# Mutating a minibinder against type-4 uracil-DNA glycosylase

Target, bacterial type-4 uracil-DNA glycosylase: MKIEAVPLDELSQQVAACHACSLCEGRTNTVFGEGDPHAGIMLIGEAPGRYEDLRGRPFVGAAGKLLDELLWYAHLRREEVFIANVLKCRPPSNRNPSASEIEACAPFLRTQVQTISPWLLITMGNFATQFILKTDMGVSHLRGTVRQTGRFLVAPVYHPAAALHDPTRMETLVADFERIGRFVHDRMTQE

Starting binder: QIYNFKSKKEMQQLLVDAYEKSPEKYKEILEILKKQYNVDVDVDELLERGPYPAYKLFWKAKKQ

Structure prediction before any mutation:
């Protein structure tokens, strides 16, 4: 089925019933995403982890708790944004997604972006950044900038999971979210 | 029990690993660090926020 712009609740039902790739065999739940369906800002990660798979919600494990703190540093709340992953099903052992899995699943994200129509995408980690920006450049080279791609602005950052065990990346990630918060505030006051 | 952290990474690793293991293990570690560093904190509050606020609190207390 070709994914076109549809109401989010209808798209959510399509995701929940999806068997387009083999990841459906190992999942407990699909993870559609959550937040404001009219959000100006979307946060985009890679794929569900263990707790996300069990609970059907994005970013609810340790990395998810860190994301909540990072949003607070940016003066944002989870309910004000929309959080989603490129993949809606957990890869076994959190392995990297295959190209066929991405091709099968990525249309859901494209439809979410089109339907929600945000002005800013915050891409978290190499996979999400390279997917959205269509580049081979790593997130370490792109973080700290805001880039125009089509009608969106894109702010690449490290994935919160990569920072949990790395104090240097943690400090950088906190600083990046503080900078994004200032950027968002300045733009919102320019009218 | 008393922990002797030689780096920020060791404390972060302990807290994240405990958090991912179970709520019970995480609470156990938080109670030990609260006692070790004599920090006046509500452990249940830290349980809800996850390991980063706990790390910031205890690392600050360790340096003092």

All structures and binding effects here are computed, not measured, and may be mistaken.

1. Good or bad for binding: Tyr52→Ala in the binder? Prediction: bad, compared with the starting design, which is the reference until a mutant improves on it. Tyr52, on helix 4, lies against target Leu66, Met170 and Val174, and the mutant has no reliable placement on the target. A methyl group is probably too small to cover this hydrophobic patch.

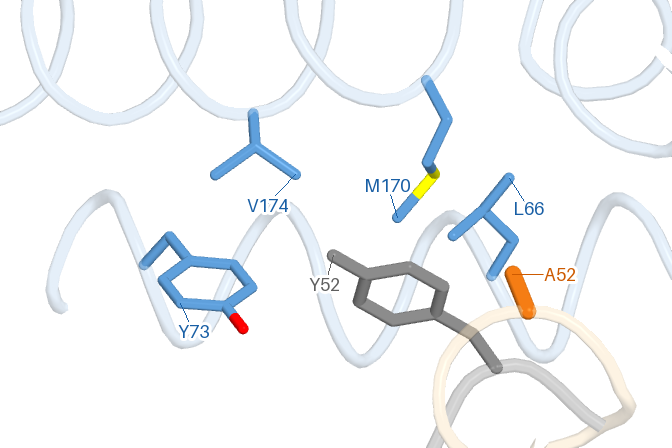
Tyr52→Ala, with the old side chain in gray, the new one in orange, and target Leu66, Tyr73, Met170 and Val174 in blue. These views use one predicted model apiece and draw its polar contacts as dashes; the text follows the consensus of the predictions, so the two can differ.

2. Does the Arg49→His mutant bind the target more tightly than the reference? Prediction: no, binding is weaker. Arg49, on helix 3, forms a salt bridge with target Glu69. Histidine is shorter and mostly uncharged, so it may suit this acidic neighbor less well, though the mutant's position is too uncertain to tell.

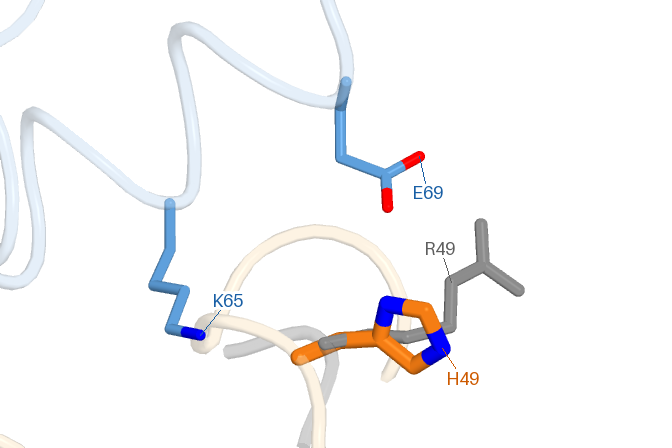
Arg49→His near target Lys65 and Glu69, with the mutant overlaid on the earlier design's pose.

3. Are Val16→Thr and Arg49→Tyr together a help, a hindrance, or neither? Prediction: a hindrance. Val16, on helix 1, touches target Leu164 and His165. Threonine adds a hydroxyl to this nonpolar side chain, while tyrosine removes the charge facing target Glu69. No dependable complex emerges, and either mutation could be responsible.

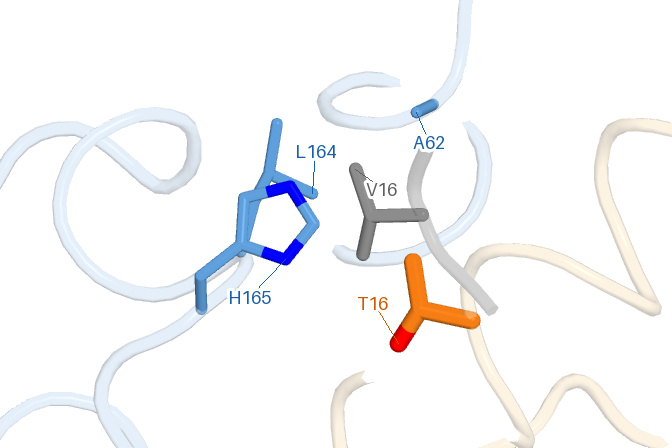
Val16→Thr beside target Ala62, Leu164 and His165.

4. Gln12→Ala would impair recognition of the target: true? Prediction: true, recognition is impaired. Gln12, on helix 1, rests against target Pro167, whereas the alanine mutant's contacts cannot be assigned with confidence. The position plausibly needs a longer side chain to reach the proline ring.

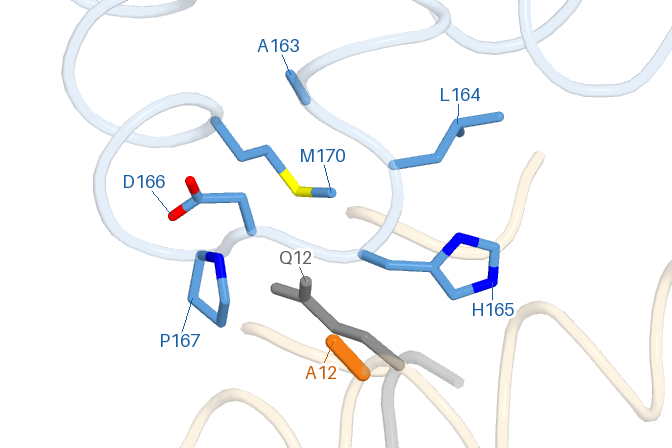
Gln12→Ala with target residues Ala163 through Pro167 and Met170.

5. Would Pro53→Ser make a stronger or weaker binder? Prediction: weaker. Pro53, on helix 4, sits against target Glu69, and with serine the binding arrangement becomes uncertain. Trading a rigid ring for a small polar group may cost packing or local helix stability.

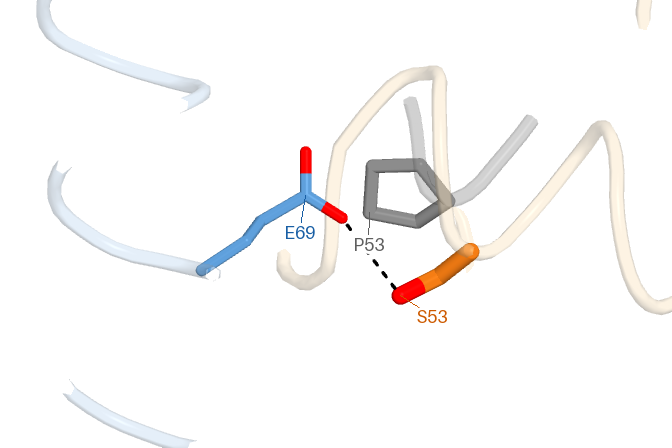
Pro53→Ser beside target Glu69.

6. Good or bad for binding: Glu20→Asp? Prediction: bad. Glu20, on helix 1, makes a backbone hydrogen bond to target Tyr51. Aspartate keeps both backbone and charge and is only one methylene shorter, yet the mutant finds no convincing fit. The contacts do not explain this result.

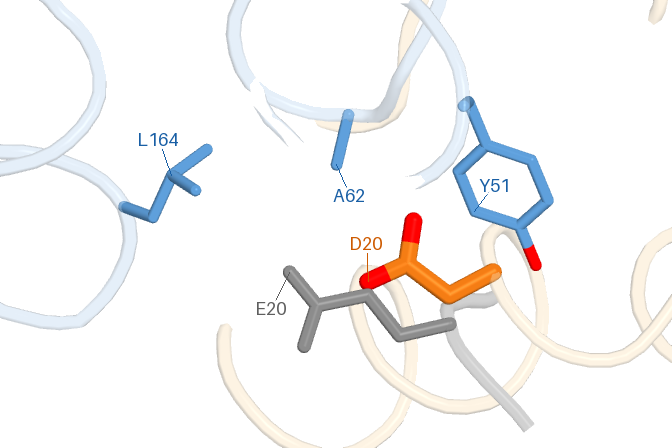
Glu20→Asp with target Tyr51, Ala62 and Leu164.

7. Does the Arg49→Leu mutant hold the target more tightly than the reference? Prediction: no, its hold is weaker. Leucine suits a helix but cannot form a salt bridge with target Glu69, and the mutant's placement is unreliable. As with histidine, the result suggests that a long, positive side chain is preferred here.

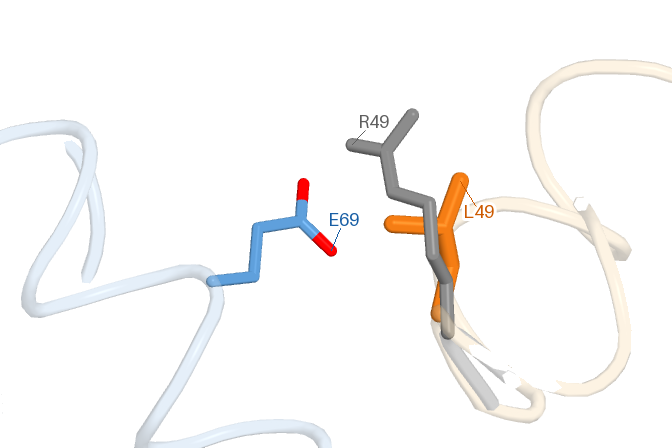
Arg49→Leu beside target Glu69.

8. What is the verdict on Val16→His with Arg49→Asp: help, hindrance, or neither? Prediction: a hindrance. Histidine brings a polar ring to where valine meets target Leu164 and His165, and aspartate may repel target Glu69, which arginine attracts. The modelled complex is doubtful, and the two effects cannot be separated.

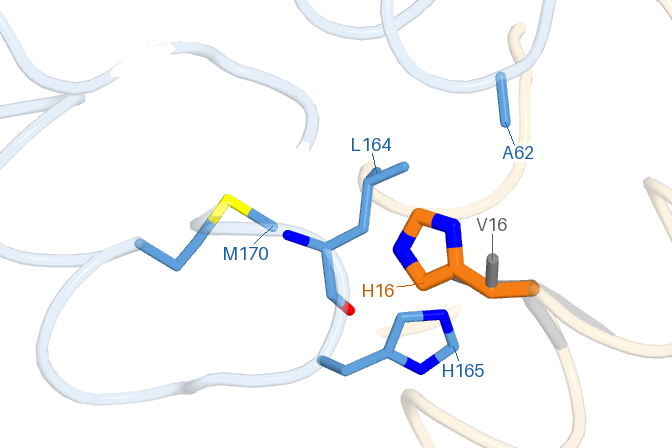
Val16→His near target Ala62, Leu164, His165 and Met170, with the mutant overlaid on the earlier design's pose.

9. Gln12→Met would impair recognition of the target: true? Prediction: not true, recognition improves greatly. Like glutamine, methionine contacts target Pro167, but its flexible, nonpolar side chain probably matches the proline ring better than an amide does. Elsewhere, binder Tyr55 gains contact with the same proline, and binder Tyr52 loses contact with target Leu66. This mutant becomes the reference.

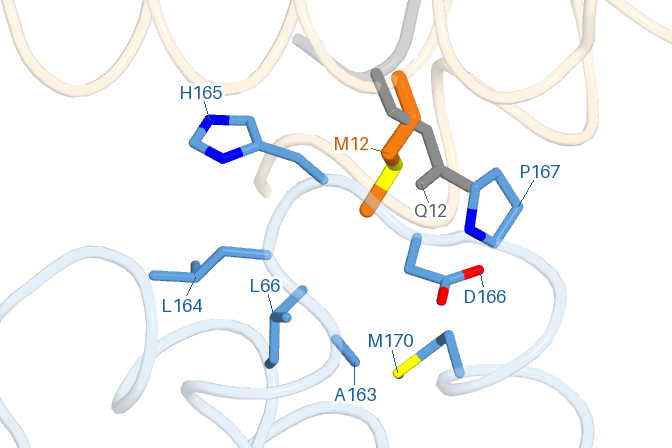
Gln12→Met with target Leu66, Ala163 through Pro167, and Met170.

10. Would Tyr52→Trp give a stronger or weaker binder? Prediction: stronger. In the reference, Tyr52 touches target Met170 and Val174. Tryptophan keeps these contacts, extends to target Glu69, Pro167 and Glu171, and forms a hydrogen bond with target Tyr73. Its larger ring system seems to cover this surface more fully, consistent with the loss predicted for alanine. Trp52 joins Met12 in the reference.

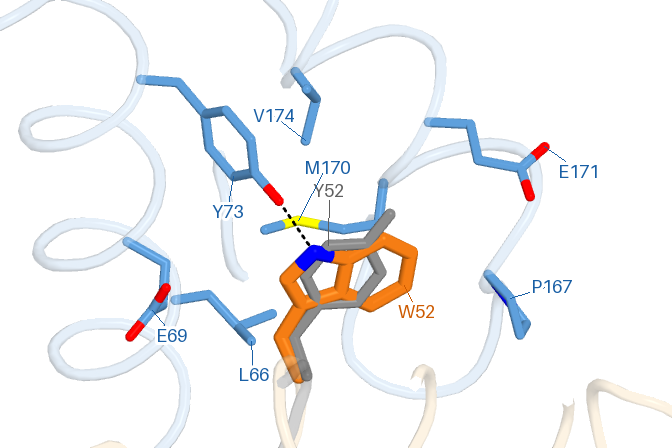
Tyr52→Trp among target Leu66, Glu69, Tyr73, Pro167, Met170, Glu171 and Val174.

11. Good or bad for binding: Met12→Tyr, Val16→Ile and Tyr55→Phe together? Prediction: good. Tyr12 keeps methionine's contact with target Pro167, adds packing against Ala163 and Asp166, and hydrogen-bonds to the backbone of Ala163. Ile16 touches target Leu164 but lacks valine's contact with His165. Phe55, on helix 4, stays against target Pro167, which binder Lys9 now also touches. An aromatic ring with a polar tip looks well suited to position 12, but this mutant alone cannot apportion the gain. All three mutations enter the reference.

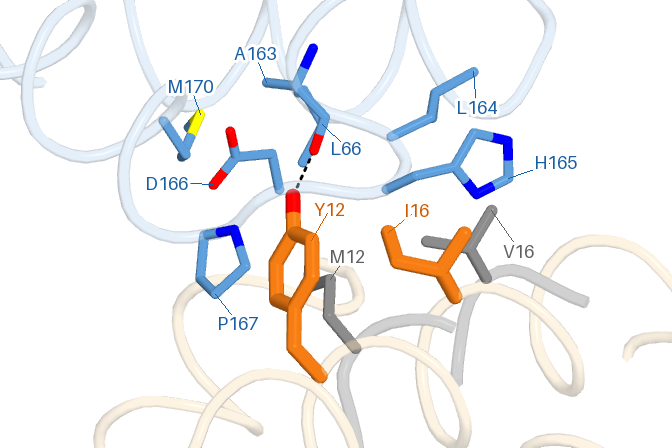
Met12→Tyr and Val16→Ile with target Leu66, Ala163 through Pro167, and Met170.

12. Does a mutant with Ile16→Val, Glu20→Met and Pro53→Ala bind more tightly than the reference? Prediction: no, binding is essentially unchanged. Valine only grazes target Leu164, where isoleucine packs. Glu20 now lies against target Ala62 in the reference, and methionine extends that contact to Lys65 and Leu66. Ala53 replaces proline's packing against target Glu69 with a backbone hydrogen bond. Other contacts shift too: binder Gln13 gains a hydrogen bond to the backbone of target Leu164, for example, while binder Lys8 loses its salt bridge to target Glu171. Gains and losses may cancel, and the reference stands.

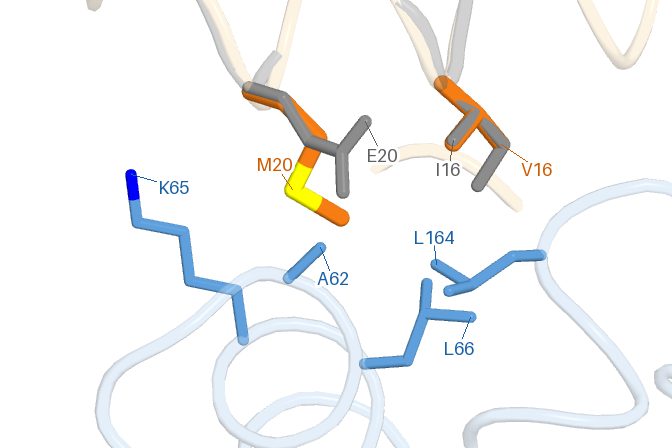
Glu20→Met and Ile16→Val near target Ala62, Lys65, Leu66 and Leu164, with the old binder overlaid on the new pose.

13. Is Ile16→Val alone a help, a hindrance, or neither? Prediction: a hindrance. Both side chains contact target Leu164, and binder Tyr12 even gains contact with target His165, so the contacts offer no clear explanation. Isoleucine's extra carbon may simply fill the space more snugly. This isolated comparison supports Ile16, which stays.

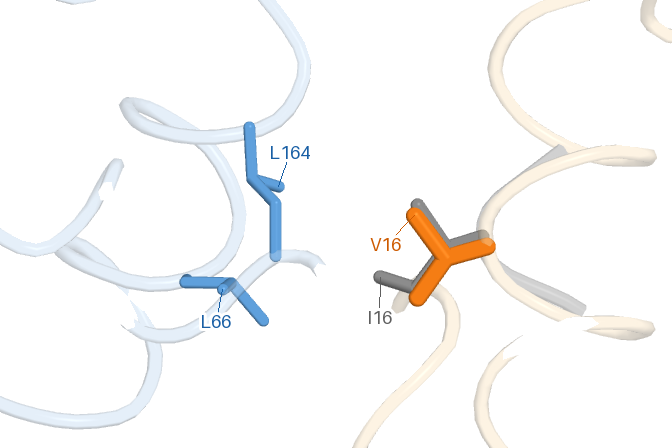
Ile16→Val beside target Leu66 and Leu164.

14. Gln13→Trp with Arg49→Leu would impair recognition: true? Prediction: true, and severely. In the reference, Gln13 on helix 1 touches and hydrogen-bonds to target His165, while Arg49 pairs with target Glu69. The mutant has no trustworthy bound arrangement. Tryptophan may crowd the histidine's loop, but leucine was already unfavorable alone, so tryptophan's share is unknown. Neither is kept.

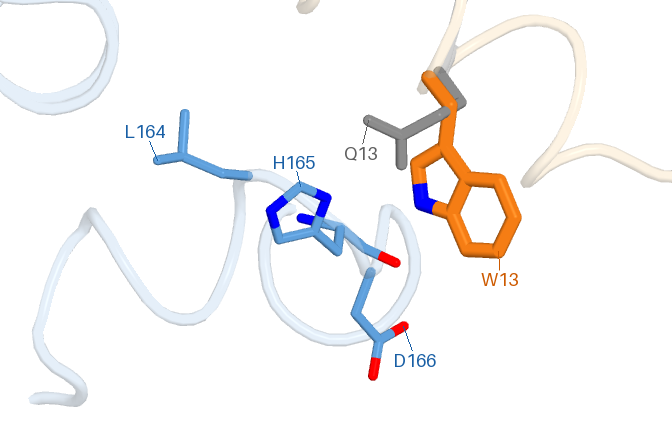
Gln13→Trp with target Leu164, His165 and Asp166.

15. Would Ile16→Met, Glu20→Asp and Lys56→Tyr make a stronger or weaker binder? Prediction: much weaker. Ile16 and Glu20 meet target Leu164 and Ala62 respectively, and Lys56, on helix 4, just brushes target Tyr73. Where the mutant would sit is unclear. Aspartate was unfavorable alone earlier, and losing isoleucine's branched shape or lysine's charge may add to the cost. The reference is unchanged.

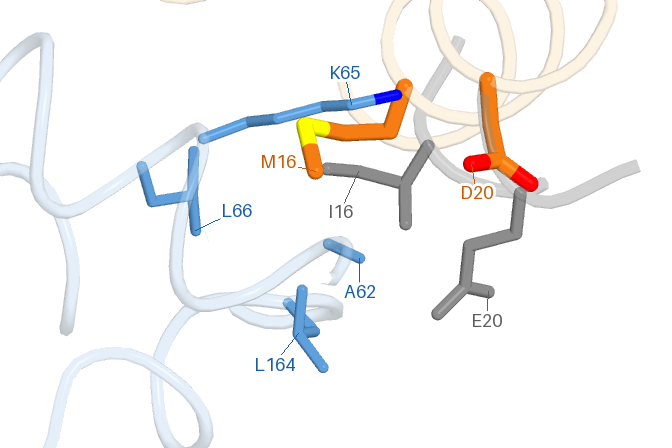
Ile16→Met and Glu20→Asp with target Ala62, Lys65, Leu66 and Leu164.

16. Good or bad for binding: Trp52→Leu with Lys56→Glu? Prediction: very bad. Trp52 spans target Glu69, Tyr73, Pro167, Met170, Glu171 and Val174, and leucine can supply neither that breadth nor the hydrogen bond to Tyr73. Glutamate reverses the charge at position 56, which lightly touches the same tyrosine, on a target helix that also carries Glu69. Both mutations could contribute, though no credible complex is available to show how. Neither is carried forward.

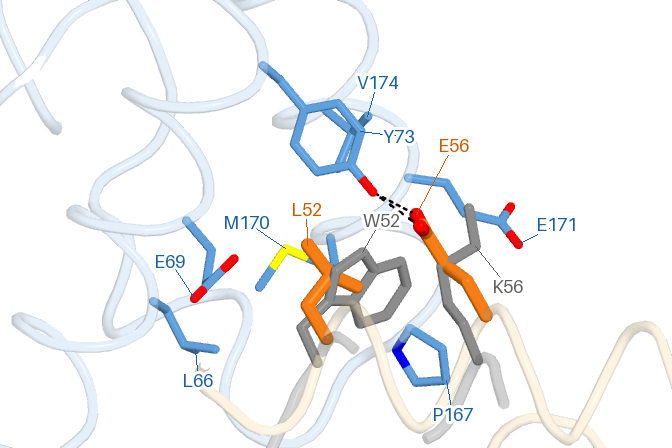
Trp52→Leu and Lys56→Glu among target Leu66, Glu69, Tyr73, Pro167, Met170, Glu171 and Val174.

17. Does a mutant with Gln13→Ser and Pro53→Ala bind more tightly than the reference? Prediction: yes, it binds more tightly. Serine gives up glutamine's hydrogen bond to target His165 and hardly reaches that residue. Ala53 exchanges proline's packing for a backbone hydrogen bond to target Glu69, and binder Trp52 gains one too. Binder Tyr12 picks up target His165, while binder Arg49 loses its salt bridge. Unlike proline, alanine has a backbone NH to offer a carboxylate, which may help, but neither mutation is tested alone and Ala53 also appeared in the neutral mutant 12. Both mutations are kept.

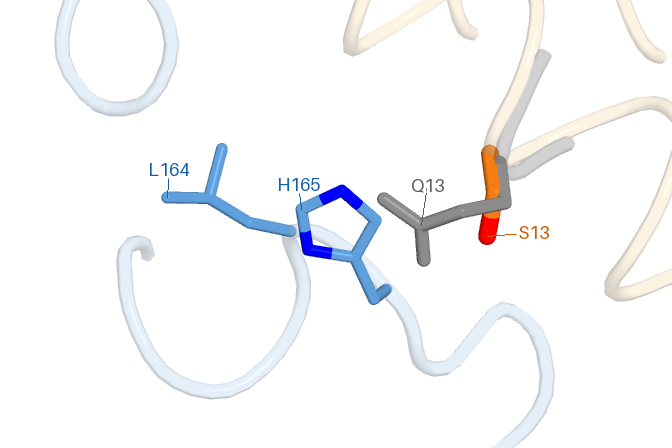
Gln13→Ser beside target Leu164 and His165.

The best design overall is mutant 17: QIYNFKSKKEMYSLLIDAYEKSPEKYKEILEILKKQYNVDVDVDELLERGPWAAFKLFWKAKKQ

It differs from the start by Gln12→Tyr, Gln13→Ser, Val16→Ile, Tyr52→Trp, Pro53→Ala and Tyr55→Phe. It is predicted to bind far better than the starting design, and its interface is modelled with confidence.

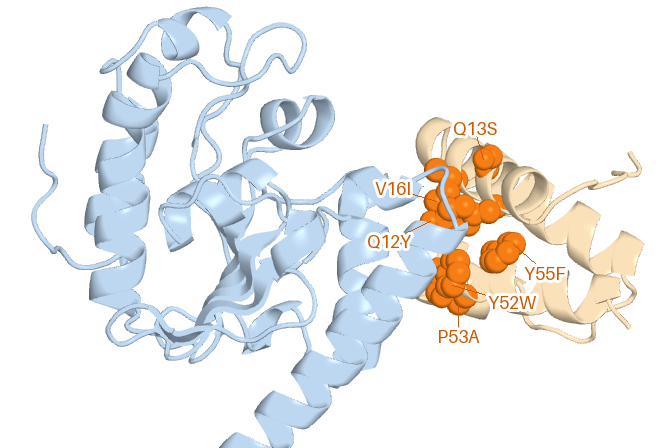
The whole final complex, with the target in pale blue, the binder in pale orange, and side chains that differ from the start as orange spheres.

The predictions favor a binder that covers target Leu164, Pro167, Met170 and Val174 with large, mostly nonpolar side chains from helices 1 and 4. The clearest evidence is for tryptophan at position 52, isoleucine over valine at 16, and methionine over glutamine at 12. The best design has tyrosine at 12, which also hydrogen-bonds to the target's backbone. Like Phe55, Ser13 and Ala53, it is supported only in combination with other mutations.

Around this core, the favored design has polar partners: binder Lys8 for target Glu171, binder Asp17 for target His165, binder Lys56 for target Tyr73, and the binder backbone for target Lys65 and Glu69. The predictions also favor keeping Arg49, although its salt bridge is absent from the final model and may not be the whole reason. They disfavor alanine at 12 or 52, serine at 53 and aspartate at 20. Polar residues or methionine at 16, tryptophan at 13, leucine at 52 and replacements for Lys56 also look unpromising, but each is seen only alongside other mutations.